Scientist: The surface this minibinder covers is mostly loops, with a little strand, near the C-terminal end of a sequence from cyanobacterial serine/threonine-protein kinase B.

The target is: MDVNNFLQRYASGERDFDQVDLSRANLGGAILHKVNLSGANLRQANLNKAHLEDANLSNADLSTTYLTAANLEGANLQGANLHKADLDRANLRDANLTNANLSGANFRNATLPDGTVSD

The starting binder is: SSVSAAAYAGLSEEEQDKVDQDHNAMVMEIVGVVREKMSKLTDLADKKALLEEGLAFIRSQGFLPVYTRLGLSLIRNVFRKSLQ

A model of the two together, with the target as the first chain:
């Protein structure tokens, strides 16, 4: 999916983008709170500093995604693939990580779901 | 599987990936068991006992520190949400 079209549709009030292909998309700093990206392909996307509060990312492919300083507070990441994702300084407070794959992910300095900071 | 930080650093990339995958999967399995048991409890003292049991079990597995921290956070969050 074209990144500019995706962002324009979101800005117009659209929220349902389940299973879209946004692999390698540049979404740095994007305002995406409460977006539905369930099952989306976000492999290698740039989501650094993105606003993803309360987003639905369940079963999304976030492997090798850049998520540094992203706000994922309250996000649904159930079953998401975060393999080797960069979550340095990300906010995961209250995120649902049930059955998520965080193998190899960098979450140094991230806020973990219980609100504690990982060192 | 218990792996020291020094031993992990000496592994190949493929071997490191396997350790990371195994530790993540084991953490999620343990947290899942705690979540299931916690959902059946109504007494605060029982919930607190399960919390402490789950935290101790995570600490005893010899996971890489990053996965230990993840597991502790997830179990504490299960407990916190059970009070809502």
């Amino acid at each position: 999916m074209d990144v500019n079209n995706f962002l324009q549709r979101y800005a117009s009030g659209e929220r349902d983008f389940d299973q879209v292909d946004l692999s390698r998309a540049n979404l740095g700093g994007a305002i995406l709170h409460k977006v539905n990206l369930s099952g989306a392909n976000l492999r290698q996307a740039n989501l650094n500093k993105a606003h993803l509060e309360d987003a639905n990312l369940s079963n999304a492919d976030l492997s090798t995604t850049y998520l540094t300083a992203a706000n994922l507070e309250g996000a649904n990441l159930q079953g998401a693939n975060l393999h080797k994702a960069d979550l340095d300084r990300a906010n995961l407070r209250d995120a649902n990580l049930t059955n998520a794959n965080l193998s190899g992910a960098n979450f140094r300095n991230a806020t973990l779901p219980d609100g504690t900071v990982s060192d | 599987s218990s792996v020291s930080a020094a031993a992990y650093a000496g592994l190949s990339e493929e071997e490191q990936d396997k350790v990371d995958q195994d530790h993540n999967a084991m953490v999620m399995e343990i947290v899942g068991v705690v979540r299931e048991k916690m959902s059946k409890l109504t007494d605060l003292a029982d919930k607190k006992a399960l919390l402490e049991e789950g935290l101790a079990f995570i600490r005893s597995q010899g996971f890489l520190p990053v996965y230990t921290r993840l597991g502790l956070s997830l179990i504490r969050n299960v407990f916190r949400k059970s009070l809502q």

Colleague: The binder meets that surface with its second and fourth helices. All structures and binding effects here are computed, not measured, and may be mistaken.

Scientist: Call the best binder so far the template. The first design gives it glutamine in place of Met28, which grazes target Leu97, Asn99, Ala100 and Leu102, and histidine in place of Asn77, which rests on target Pro113 and Asp114. What happens?

Colleague: It is a predicted gain, and both swaps enter the template. Gln28 hydrogen-bonds to the backbone of target Leu97, Asn99 and Ala100, while His77 lies against target Asp94 and Pro113. An amide probably suits that exposed backbone better than methionine, though either swap could contribute.

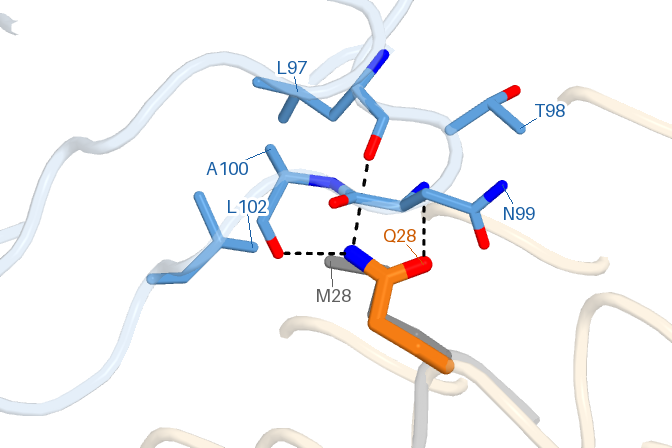
Glutamine (orange) in place of binder Met28 (gray), with target Leu97 to Ala100 and Leu102 (blue). Here and below, any dashes link polar atoms that lie close in one sampled model; a bond that most other predictions lack is treated as absent in the text.

Scientist: What about lysine in place of Arg35, which hydrogen-bonds to target Thr98, and leucine in place of Tyr67, which touches target Ser103 and bonds to the Gly104 backbone?

Colleague: The calculation disfavors it. Lys35 only skims target Thr98, and Leu67 hardly reaches target Leu102. Both side chains are shorter, and either one's lost hydrogen bonding could be responsible.

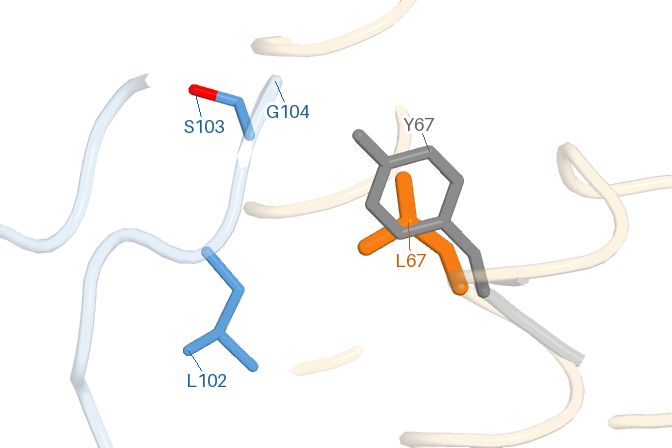
Leucine in place of binder Tyr67, with target Leu102, Ser103 and Gly104.

Scientist: And isoleucine in place of Gln28, the backbone partner, with glutamine in place of Arg35, the partner of target Thr98?

Colleague: That brings a large predicted loss. Ile28 touches target Asn99, but its side chain cannot hydrogen-bond, and Gln35 scarcely meets target Thr98. Neighboring holds on the same loop seem to go together.

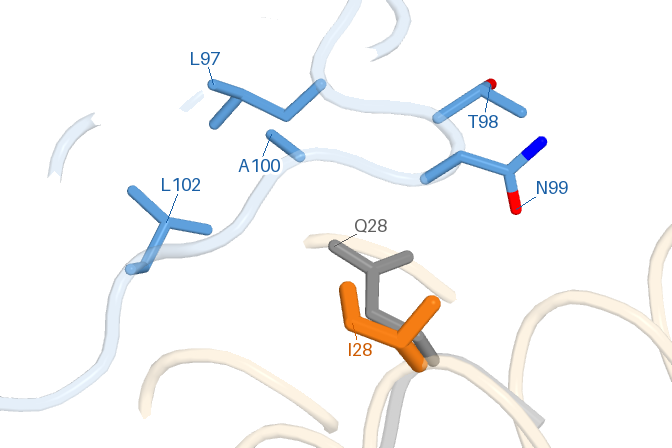
Isoleucine in place of binder Gln28, with target Leu97 to Ala100.

Scientist: Suppose we have asparagine in place of His23, which has no steady target contact, and threonine in place of Val66, which leans on target Phe107.

Colleague: The prediction is essentially unchanged, so the template stays. Asn23 also lacks a steady partner, and Thr66 only brushes target Phe107, suggesting that this hydrophobic contact can loosen at little cost.

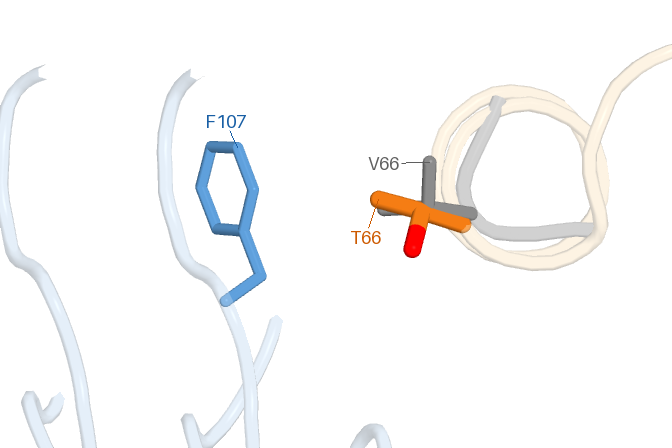
Threonine in place of binder Val66, with target Phe107.

Scientist: How about glutamine in place of Glu13, which forms a salt bridge with target Lys84, and leucine in place of the backbone-bonding Gln28?

Colleague: This is predicted to diminish binding sharply. The salt bridge goes, and Leu28 sits on target Asn99 without hydrogen bonds. As with isoleucine, a hydrocarbon probably leaves the backbone unsatisfied, though the lost charge may matter too.

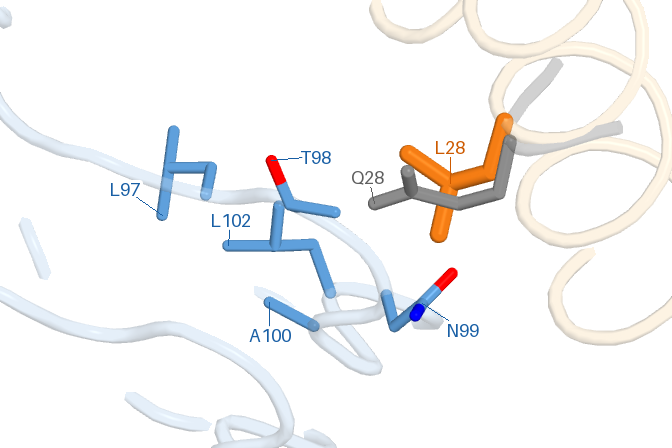
Leucine in place of binder Gln28, with target Leu97 to Ala100.

Scientist: Take glutamate in place of Asp20, which lies on target Ser103 and Gly104, and asparagine in place of Ser73, which touches target Leu112 and hydrogen-bonds to target Asp114.

Colleague: The design is strongly disfavored by the calculation. Yet Glu20 bonds to the target's Gly104 backbone, and Asn73 keeps serine's contacts while adding a bond to target Thr116. Elsewhere, binder Asp17 loses its salt bridge to target Lys84, and contacts with target Phe107 and Ser118 disappear. The larger side chains may shift the binder's seating.

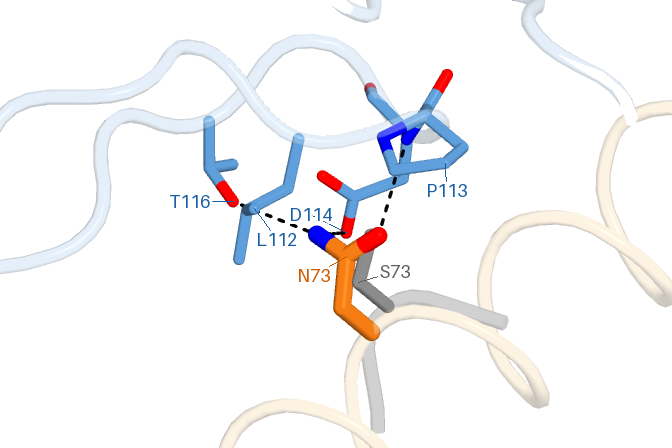
Asparagine in place of binder Ser73, with target Leu112, Asp114 and Thr116.

Scientist: What of proline in place of Leu44, which has no steady target partner, and lysine in place of Arg69, which bonds to target Ser118 and pairs with target Asp119?

Colleague: Predicted binding holds about level, and neither swap is kept. Pro44 makes no lasting contact, while Lys69 retains the salt bridge without the bond to target Ser118, which therefore looks dispensable.

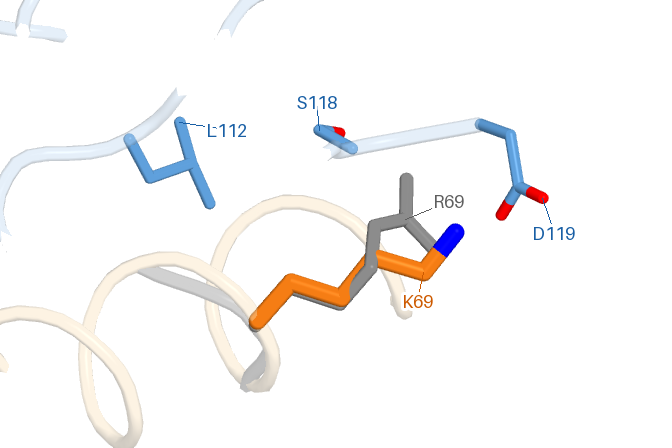
Lysine in place of binder Arg69, with target Leu112, Ser118 and Asp119.

Scientist: Consider leucine in place of Asp20, over target Ser103 and Gly104, and tryptophan in place of Leu74, which nestles against target Leu97 and Pro113.

Colleague: The predicted loss is large. Leu20 keeps only target Ser103, and Trp74 trades target Pro113 for Thr98. Binder Leu70 also leaves target Leu102. The bulky ring may wedge the surfaces apart, although this pair cannot isolate it.

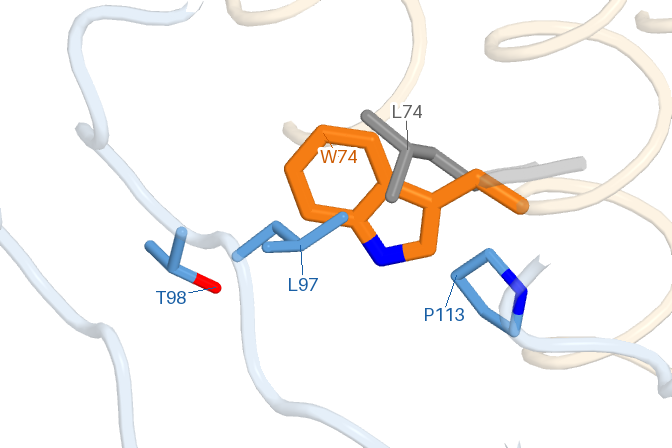
Tryptophan in place of binder Leu74, with target Leu97, Thr98 and Pro113.

Scientist: And isoleucine in place of Gln28, on the target backbone, with glutamate in place of Arg69, beside target Ser118 and Asp119?

Colleague: It is disfavored by the calculation. Ile28 makes only glancing contact with its loop. Glu69 bonds to target Ser118 and the Asp119 backbone, but brings a negative charge near that aspartate. Repulsion and the missing glutamine bonds are both plausible causes.

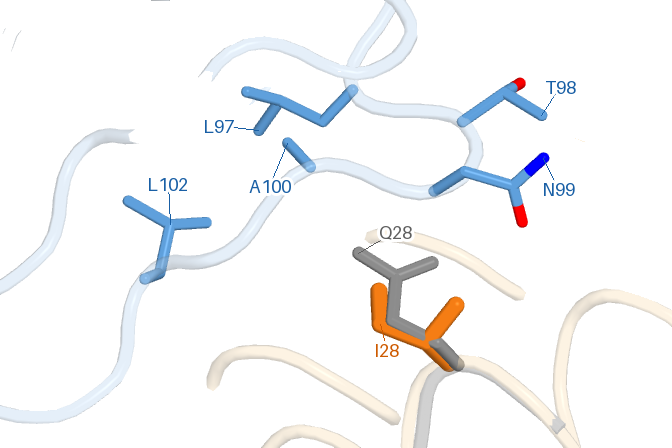
Isoleucine in place of binder Gln28, with target Leu97, Asn99 and Ala100.

Scientist: What if glutamate in place of Arg69, the partner of target Asp119, comes with tyrosine in place of Asp20, against target Ser103 and Gly104?

Colleague: That is a predicted loss. Tyr20 covers the same residues as aspartate, and Glu69 again hydrogen-bonds without a salt bridge. Since lysine is tolerated, position 69 may prefer a positive charge, but tyrosine could share the blame.

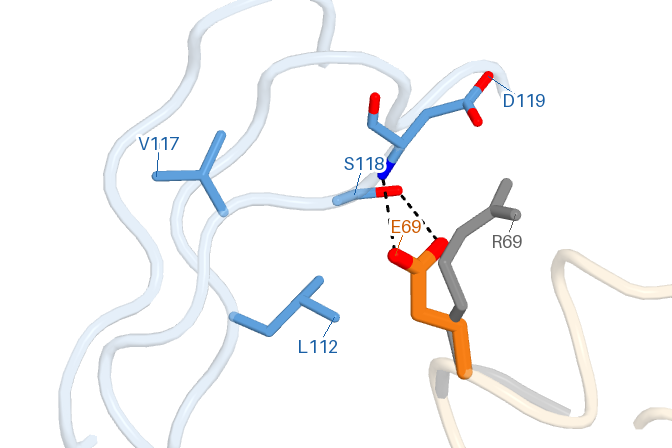
Glutamate in place of binder Arg69, with target Ser118 and Asp119.

Scientist: Now take proline in place of Ala5, which lacks steady target contact, and glutamine in place of Arg80, which bonds to the target's Asp114 backbone and sits near target Arg93.

Colleague: This is predicted to boost binding, and both swaps join the template. Gln80 keeps the backbone bond and rests against target Asp114, while binder His77 gains a hydrogen bond to target Asp94. Relief of repulsion between the arginines is a likely reason. Pro5 has no steady contact, but an indirect effect remains possible.

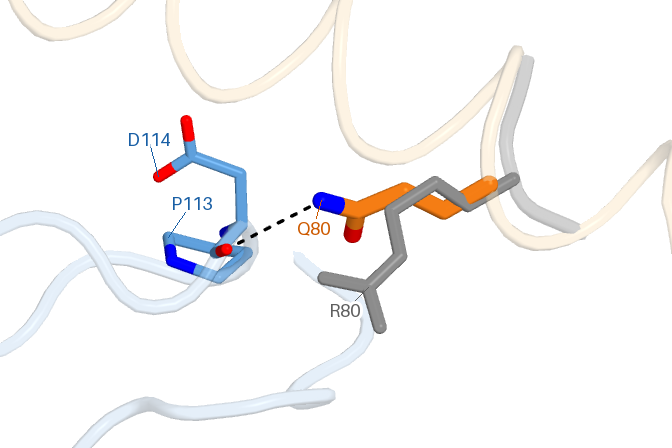
Glutamine in place of binder Arg80, with target Pro113 and Asp114.

Scientist: How does that template take leucine in place of the backbone-bonding Gln28, and arginine in place of His77, which contacts target Asp94, Pro113 and Asp114?

Colleague: With a large predicted loss. Arg77 forms a salt bridge with target Asp94, while Leu28 merely rests on target Asn99. The new charge pair apparently cannot make up for the backbone bonds, and arginine may carry its own cost.

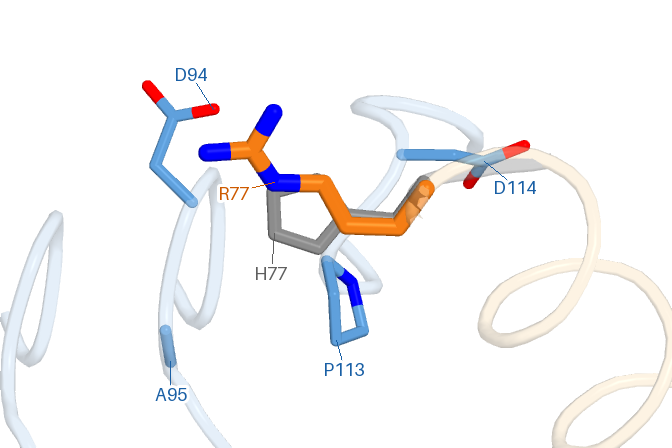
Arginine in place of binder His77, with target Asp94, Pro113 and Asp114.

Scientist: What about phenylalanine in place of Tyr67, on target Ser103 and Gly104, and leucine in place of Lys81, which just brushes target Asp94?

Colleague: The calculation disfavors the pair. Phe67 settles on target Leu102, with no hydroxyl to offer the Gly104 backbone, and Leu81 finds no steady partner. Since Lys81 has so little contact to lose, the hydroxyl is the likelier explanation.

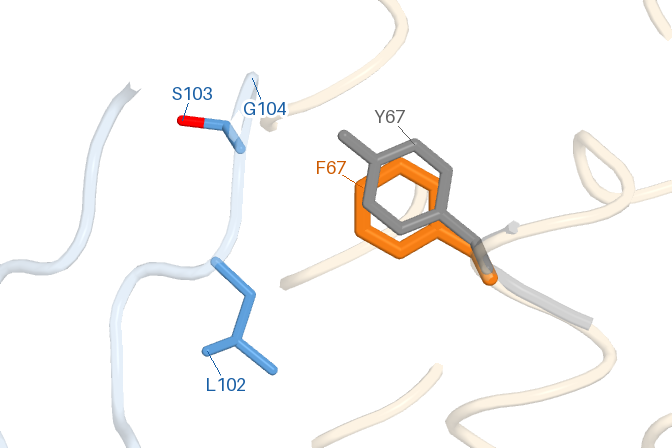
Phenylalanine in place of binder Tyr67, with target Leu102, Ser103 and Gly104.

Scientist: And phenylalanine in place of Glu13, paired with target Lys84, plus arginine in place of Asp20, against target Ser103 and Gly104?

Colleague: Together they are predicted to diminish binding. Phe13 has no lasting contact, Arg20 only skims the surface, and binder Asp17 also loses its salt bridge to target Lys84. Making this acidic stretch more positive probably suits that lysine poorly.

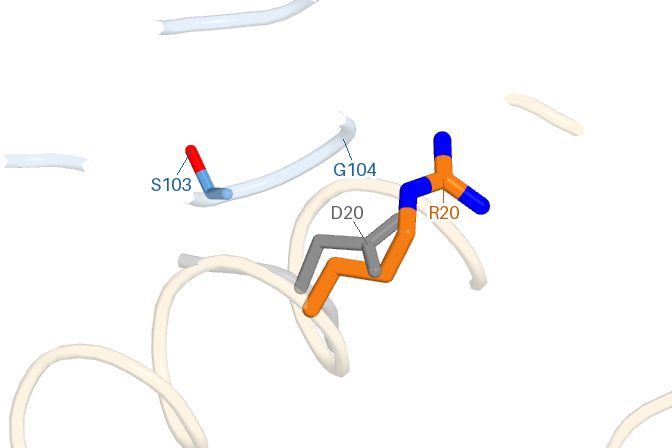
Arginine in place of binder Asp20, with target Ser103 and Gly104.

Scientist: Suppose it is asparagine in place of Asp20, on that same patch, with lysine in place of Arg69, which in this template bonds to target Ser118.

Colleague: There is no appreciable predicted change, and the template stands. Asn20 preserves aspartate's contacts, and Lys69 exchanges the hydrogen bond for a salt bridge with target Asp119. Size may matter more than negative charge at position 20.

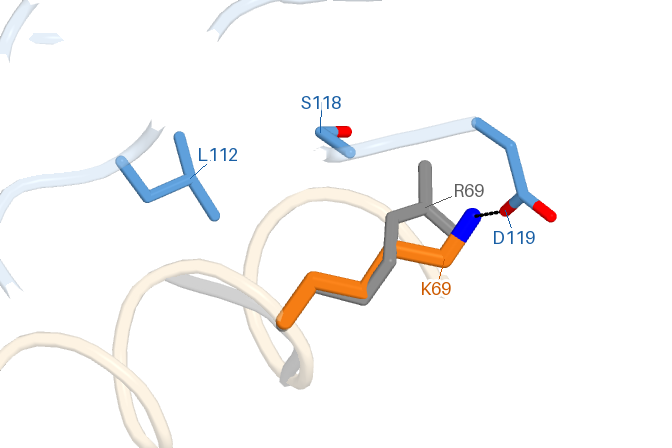
Lysine in place of binder Arg69, with target Ser118 and Asp119.

Scientist: Consider glutamine in place of Asn24, which lies along target Asn101 to Ser103 and bonds to the Leu102 backbone, and glutamine in place of Leu70, against target Leu102 and Phe107.

Colleague: The result is a predicted loss. Both keep their partners, and Gln24 adds a bond to the target's Ala100 backbone, so their contacts do not explain it. Binder Val66 does leave target Phe107, and a polar amide at 70 may suit that hydrophobic patch poorly.

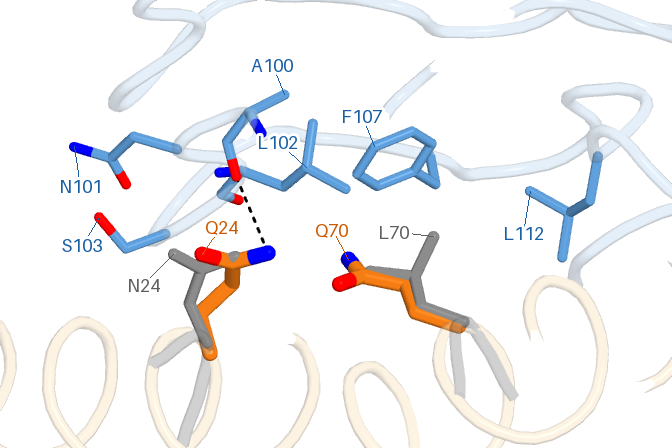
Glutamines in place of binder Asn24 and Leu70, with target Ala100 to Ser103 and Phe107.

Scientist: What of asparagine in place of Asp20, over target Ser103 and Gly104, with tryptophan in place of Leu74, against target Leu97 and Pro113?

Colleague: The calculation strongly disfavors it. Trp74 again exchanges target Pro113 for Thr98, and binder Leu70 loses target Leu102. Because Asn20 is tolerated in another design, tryptophan's bulk is the probable cause.

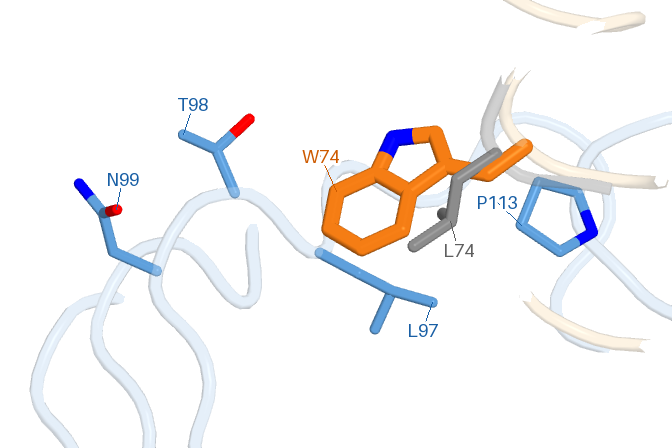
Tryptophan in place of binder Leu74, with target Leu97 to Asn99 and Pro113.

Scientist: How about valine in place of Tyr67, which bonds to the target's Gly104 backbone, and arginine in place of Lys81, at the fringe of target Asp94?

Colleague: That is predicted to diminish binding greatly. Arg81 gains a salt bridge with target Asp94, but Val67 has no steady contact, and binder Val66 and Arg69 lose target Phe107 and Ser118, respectively. Valine seems too short to span the gap that tyrosine fills.

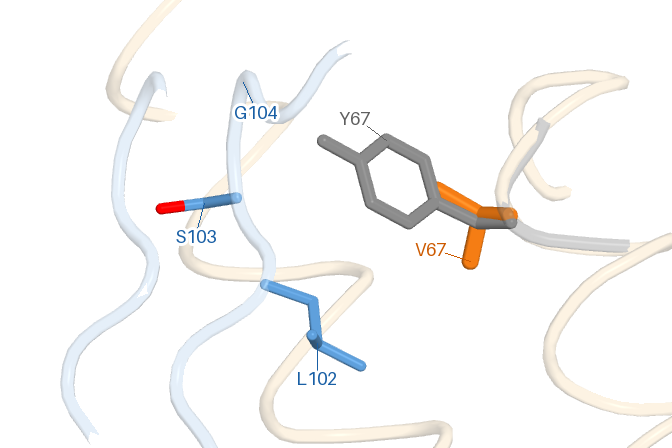
Valine in place of binder Tyr67, with target Leu102, Ser103 and Gly104.

Scientist: And methionine in place of the backbone-bonding Gln28, with glutamine in place of Arg76, which forms a salt bridge with target Asp114?

Colleague: It gives a predicted loss. Met28 touches target Asn99 without hydrogen bonds, and Gln76 stays against target Asp114 without the charge pairing. Either could matter, though the result fits a preference for glutamine at 28.

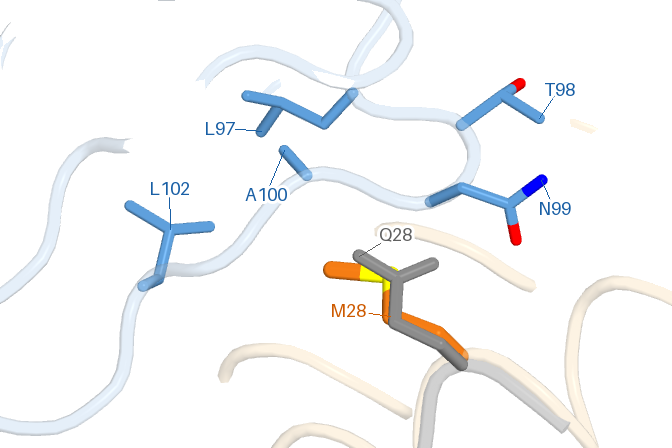
Methionine in place of binder Gln28, with target Leu97 to Ala100.

Scientist: Which design comes out best overall?

Colleague: The template carrying Pro5, Gln28, His77 and Gln80. It shows a large predicted gain over the start, and its interface is modelled with confidence.

Its sequence is: SSVSPAAYAGLSEEEQDKVDQDHNAMVQEIVGVVREKMSKLTDLADKKALLEEGLAFIRSQGFLPVYTRLGLSLIRHVFQKSLQ

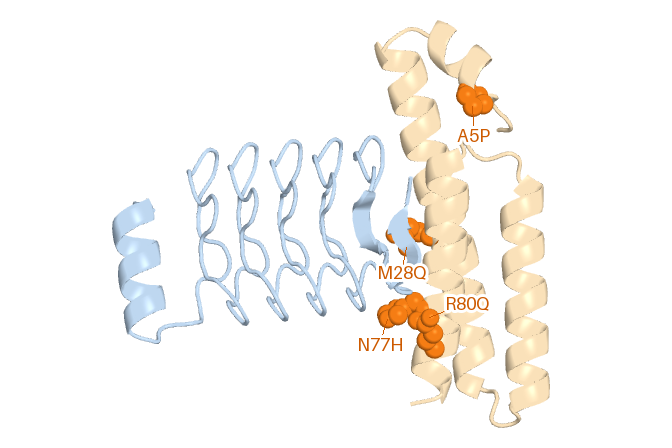
The final complex, with the target pale blue, the binder pale orange and the changed side chains as orange spheres.

Scientist: So what does this target want from a binder?

Colleague: The predictions favor polar side chains that reach its loop backbone: binder Gln28 at target Leu97, Asn99 and Ala100, Asn24 at target Leu102, and Tyr67 at target Gly104. They favor moderately sized hydrophobic residues alongside, with binder Leu70 on target Leu102 and Phe107, and binder Leu74 on target Leu97 and Pro113.

Around target Asp94 and Asp114, the favored binder has a small Ser73, a positive Arg76, His77 and a neutral Gln80. It also keeps acidic Glu13 and Asp17 by target Lys84, Arg35 on target Thr98, arginine or lysine at 69, and aspartate or asparagine at 20.

Because the swaps come in pairs, each preference is an inference. Still, the predictions argue against hydrophobic residues at 28, losing tyrosine's reach or hydroxyl at 67, extra bulk at 20, 73 or 74, and like charges near target Arg93 or Asp119. They favor preserving the fit of both helices over adding a hydrogen bond or salt bridge at its expense.